# Substitutions in a minibinder against the CitS histidine kinase domain

The target is the histidine kinase domain of the *Bacillus subtilis* sensor protein CitS: AQTHEFSNKLYAILGLLELGEYDEAIDLIKEEYAIQNEQHDLLFHNIHSQQVQAILLGKISKASEKKVKLVIDENSSLAPLPAHIGLSHLITIIGNLIDNAFEAVAEQSVKEVLFFITDMGHDIVIEVSDTGPGVPPEKIEAVFERGYSSKGMRRGYGLANVKDSVRELGGWIELANQKTGGAVFTVFIPKEK

The starting design was an 82-residue minibinder: MSLKHELTPLVAFAIREPGFNPEAFEEAKKIKDISKLSDEELEEYIEKFRKVKEEYEREIGEVQSLRIDPDGTKTYREIEKR

The binder's first helix lay across a sheet containing the target's F116, V125, E127, W172 and F188. Its first strand paired with the sheet's edge, around the target's I173, L175 and N177, beside a helix bearing I140, E141 and F144. Every structure and outcome here was computed, and none was measured.

Substitutions always refer to the binder, and each step was compared with the working design, the best so far.

## Step 1: R16->E/E62->Q

Helix residue R16 rested on the target's F116 and formed a salt bridge with its E127, while loop residue E62 touched the target's A176. The variant scored far below the working design, and its placement was too uncertain to read contacts. Putting an acid opposite E127 probably turned attraction into repulsion, though E62->Q may have contributed.

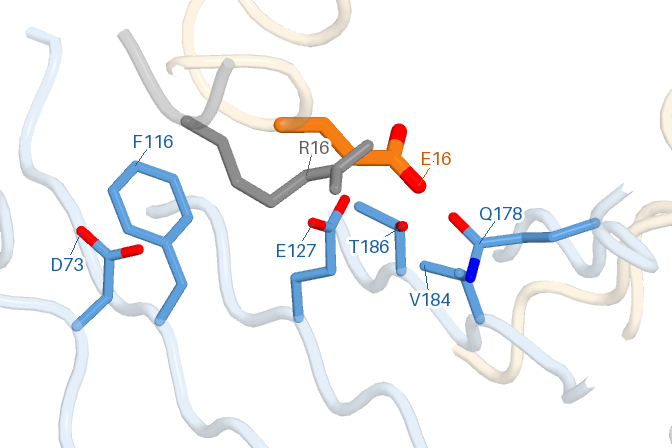
R16->E overlaid on the earlier pose near target F116 and E127, with the old side chain gray, the new one orange and target residues blue. These views use one predicted model apiece and draw its polar contacts as dashes; the discussion ignores those that don't recur across predictions.

## Step 2: P9->E/D71->S

P9, in the first helix, lay against the target's W172 and F188, and loop residue D71 grazed the target's R167. The pair was predicted to be severely damaging. No reliable complex emerged, so the cause is uncertain, but a charge would be costly to bury against aromatic rings.

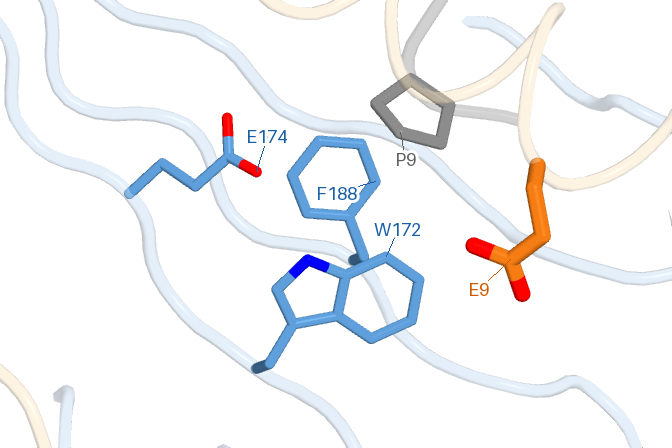
P9->E overlaid on the earlier pose near target W172, E174 and F188.

## Step 3: A12->T/S65->T

Helix residue A12 touched the target's V125, and strand residue S65 its A176. These substitutions were predicted to be tolerated, without gain, and were not kept. Both contacts survived, and T12 reached the target's F116 as the binder's R16 lost it, perhaps an even trade.

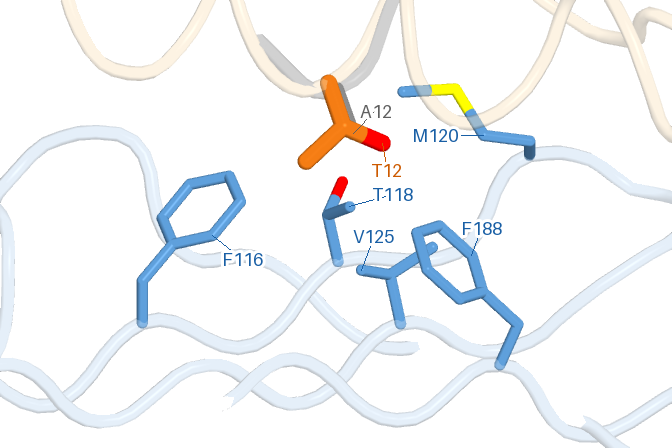
A12->T near target F116, V125 and F188.

## Step 4: I15->L/D69->S/Y76->E/K81->M

I15 touched the target's F116 and hydrogen-bonded through its backbone to N75, while Y76, on the second strand, covered the target's I140. D69 skimmed the target's G171 and W172, and K81 its K179. The result was expected to be a weaker binder.

L15 and S69 behaved like their predecessors, and M81 settled against K179. E76, however, gave up I140 and brought negative charge near the target's E141, while the binder's Q64 lost a hydrogen bond to the target's N177. E76 is a plausible culprit, but was not tested alone.

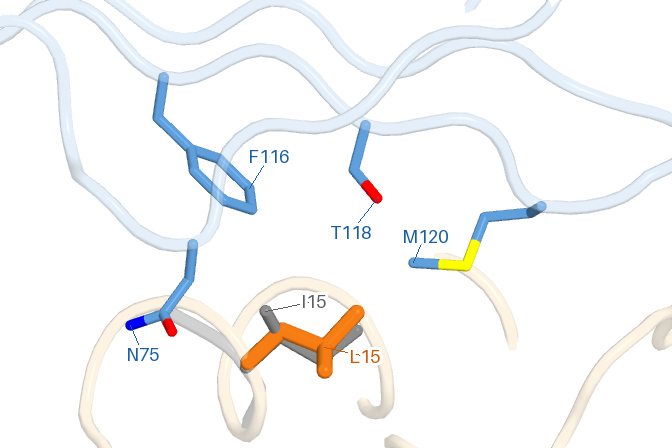
I15->L near target N75, F116 and M120.

## Step 5: P9->A

The ring of P9 sat against the target's W172 and F188. Alanine was predicted to be advantageous, and this variant became the working design. A9 retained only F188, while the binder's H5 gained contact with the target's D123. Alanine suits a helix better than proline and, unlike glutamate, is small and nonpolar, which may have let the helix settle better.

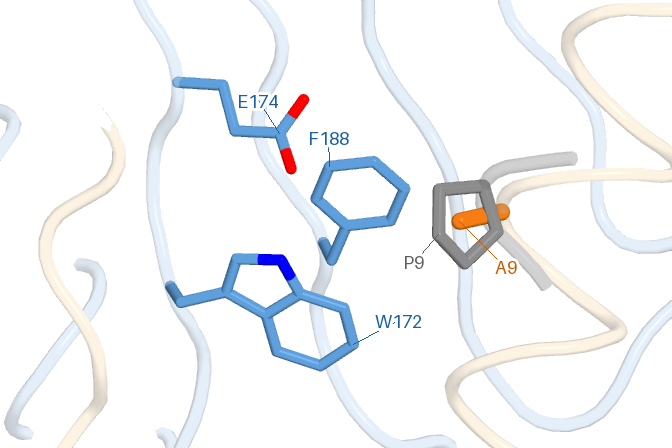
P9->A near target W172 and F188.

## Step 6: L66->E

Strand residue L66 nestled among the target's I140, E141 and F144, with its backbone paired to L175. The variant scored far below the working design. E66 kept the pairing and hydrogen-bonded to E141's backbone, but lost F144 and sat close to E141's negative charge. Other binder contacts with the target's N75 and N177 also disappeared. This largely hydrophobic site apparently suited a nonpolar side chain.

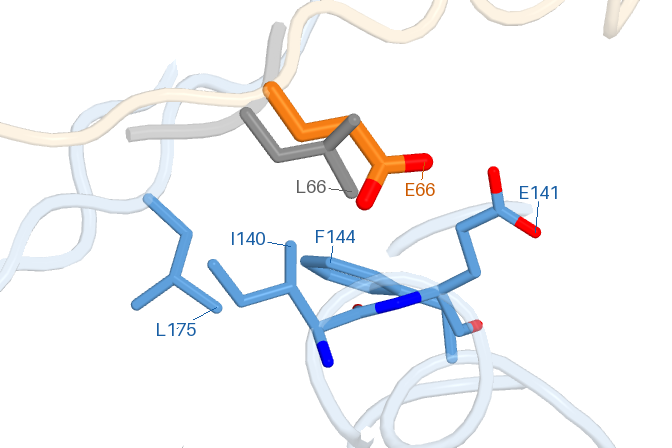
L66->E near target I140, E141 and F144.

## Step 7: E17->Y/G19->K/S35->D/K81->E

Loop residues E17, G19 and S35 had no lasting target contacts, whereas K81 now lay against the target's like-charged K179. This combination was expected to be a stronger binder, and all four substitutions were carried forward.

Y17 brushed the target's E127 and Q178, and D35 hydrogen-bonded to its H122, despite nearing the acidic E192. K19 and E81 made no stable contact. The new bond and relief of lysine repulsion could both have helped, but their effects were not separated.

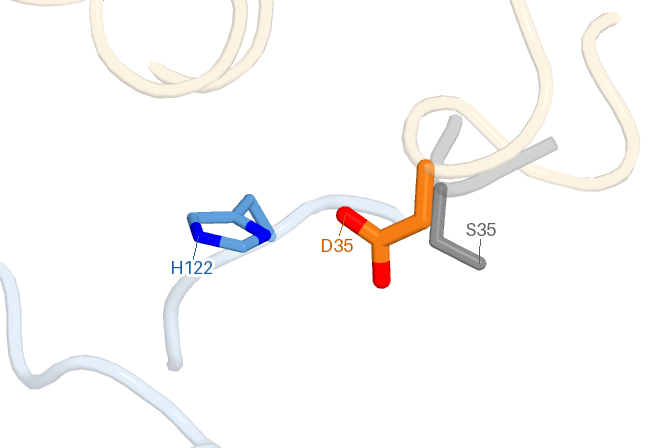
S35->D near target H122.

## Step 8: F25->L/L66->N

F25, in the second helix, touched the target's N75, and L66 occupied the site formed by its I140, E141 and F144. Prediction rated the pair as highly damaging. L25 lost its contact, and N66 kept only I140 and the backbone pairing. With no added charge here, the result suggests that losing nonpolar surface at position 66 was itself costly, although F25->L may share responsibility.

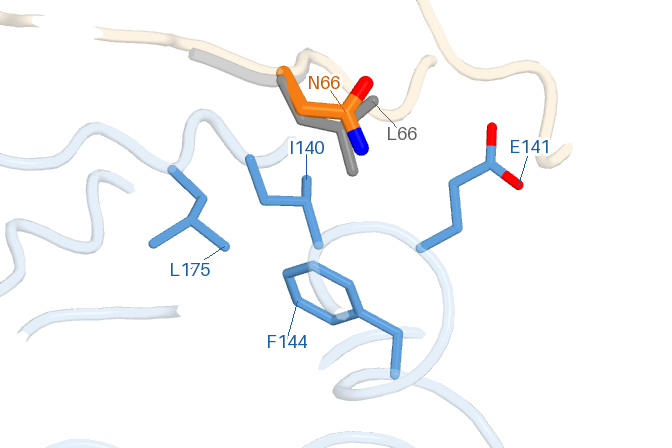
L66->N near target I140, E141 and F144.

## Step 9: H5->S

Helix residue H5 touched the target's H122, D123, W172 and P190, hydrogen-bonding to D123. Serine scored level with the working design and was not adopted. S5 preserved the hydrogen bond and the W172 contact, suggesting that the ring's wider reach was dispensable.

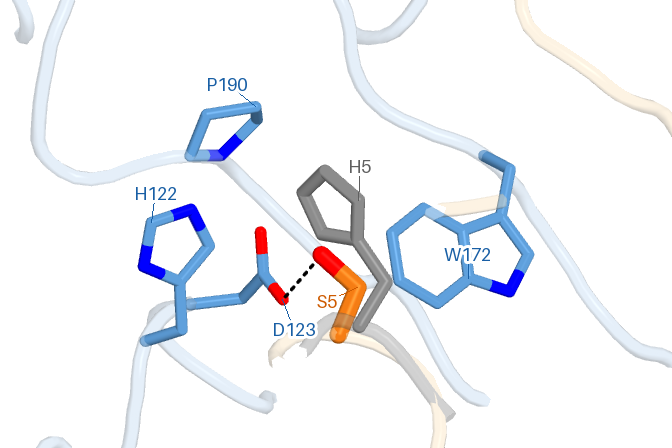
H5->S near target H122, D123, W172 and P190.

## Step 10: V63->I

Strand residue V63 paired its backbone with the target's N177 and leaned on N177 and K179. Isoleucine was predicted to be tolerated, with no advantage, so valine stayed. I63 made the same contacts, as befits another branched residue well suited to strands.

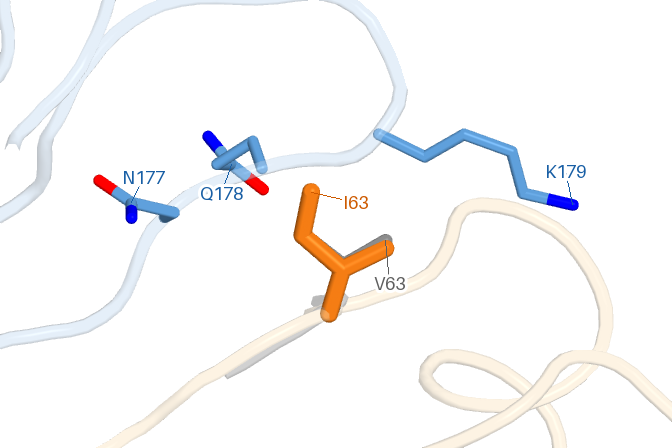
V63->I near target N177, Q178 and K179.

## Step 11: Y76->L

Y76 covered the target's I140. Expected binding was essentially unchanged with leucine, and tyrosine was retained. L76 still touched I140, which the glutamate in step 4 had not, so nonpolar bulk seemed sufficient.

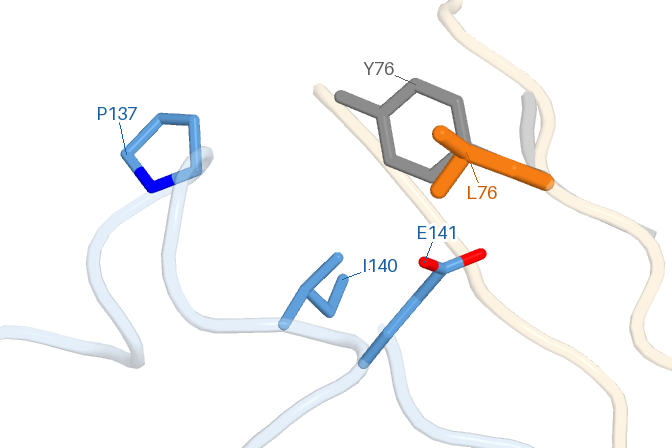
Y76->L near target P137, I140 and E141.

## Step 12: Q64->Y

Strand residue Q64 lay against the target's P137 and I140 and bonded to N177 through both backbone and side chain. The variant scored about the same as the working design, which stayed in place. Y64 preserved these interactions and added a hydrogen bond to the backbone of the target's V135. The extra bond brought no evident benefit.

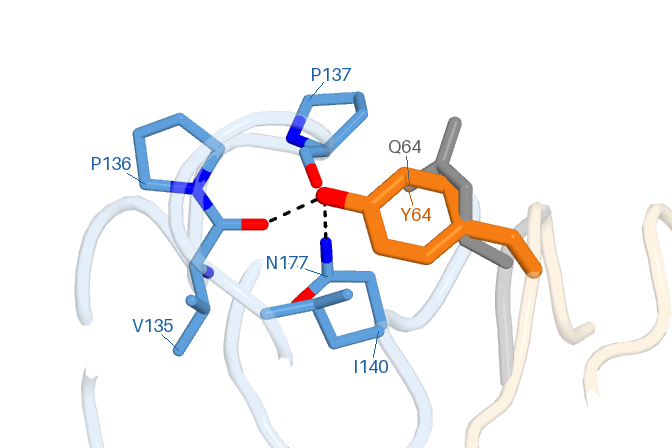
Q64->Y near target V135, P137, I140 and N177.

## Step 13: A14->L/E62->V

Helix residue A14 had no persistent target contact, and E62 rested on the target's A176. Together the substitutions were predicted to be advantageous, and both entered the working design.

L14 remained off the interface, and V62 only skimmed the target's A176, N177 and Q178. Elsewhere, the binder's Y17 gained a hydrogen bond to the target's E127, while F25 left the target's N75. These contacts do not clearly explain the gain, which might reflect better packing within the binder.

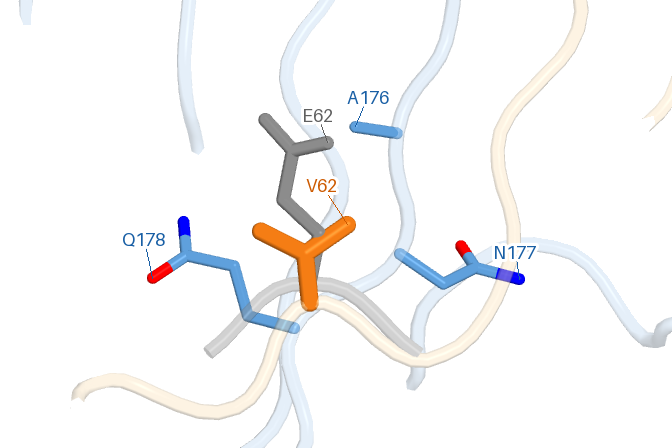
E62->V near target A176, N177 and Q178.

## Step 14: M1->E/R16->K/V63->I/Q64->N

M1 touched the target's W172, and R16 now bridged its D73 and E127 while lying across L114 and F116. V63 and Q64 held the target's N177, with Q64 also reaching P137 and I140. This variant scored below the working design.

E1 left W172, and the shorter N64 lost P137 and I140. K16 kept E127 and F116 and bonded to the target's S129, but lost D73 and L114. The binder's Y17 also lost its bond to E127. Since V63->I had been neutral alone, the other substitutions are likelier causes.

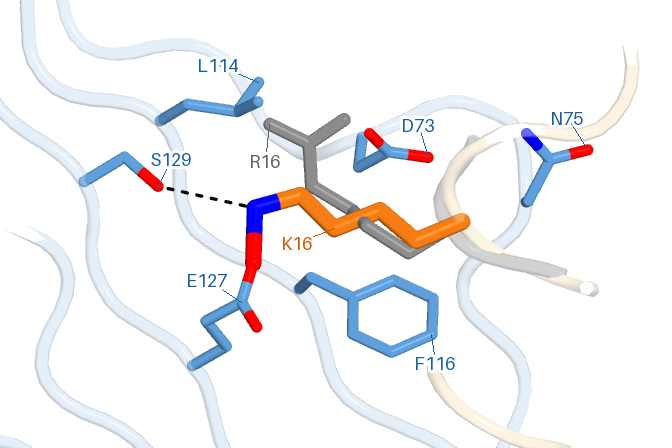
R16->K near target D73, L114, F116 and E127.

## Step 15: V62->L/L66->H

V62 lightly touched the target's A176, N177 and Q178, while L66 sat among its I140, E141 and F144. A weaker binder was expected from this pair. L62 rested on Q178, and H66 kept I140 and F144 but lost E141, as did the binder's K74. Histidine's polarity probably fitted less well than leucine, though V62->L was not tested separately.

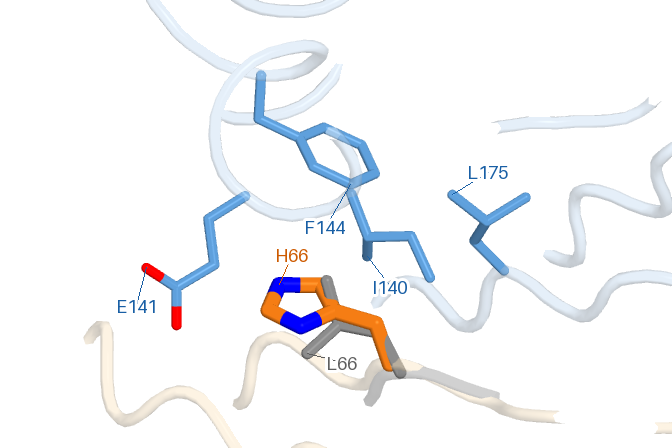
L66->H near target I140, E141 and F144.

## The final design

The best design came from step 13: MSLKHELTALVAFLIRYPKFNPEAFEEAKKIKDIDKLSDEELEEYIEKFRKVKEEYEREIGVVQSLRIDPDGTKTYREIEER

It carried P9->A/A14->L/E17->Y/G19->K/S35->D/E62->V/K81->E and scored far above the start, with a confidently predicted interface.

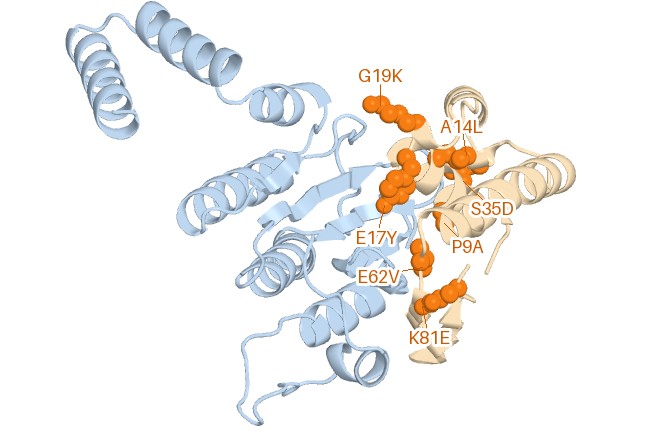
The final complex, with the target pale blue, the binder pale orange and side chains that differ from the start as orange spheres.

## What this target wants

The predictions favored a binder strand paired with the target's I173, L175 and N177, with leucine at position 66 against the target's I140 and F144. Every variant with a polar or charged residue there fared worse. Binder position 63 accepted valine or isoleucine, position 64 glutamine or tyrosine reaching the target's P137 and I140, and position 76 tyrosine or leucine.

On the binder's helix, they favored a small nonpolar residue at position 9, facing the target's F188, and arginine at position 16, spanning the target's D73 and E127. Position 5 accepted histidine or serine bonded to the target's D123.

Glutamate is best avoided at binder position 66 and probably at 9, 16 and 76, where the evidence came from combined substitutions. Acids were not unwelcome everywhere: D35 and E81, both in binder loops, arrived in a variant predicted to bind more strongly.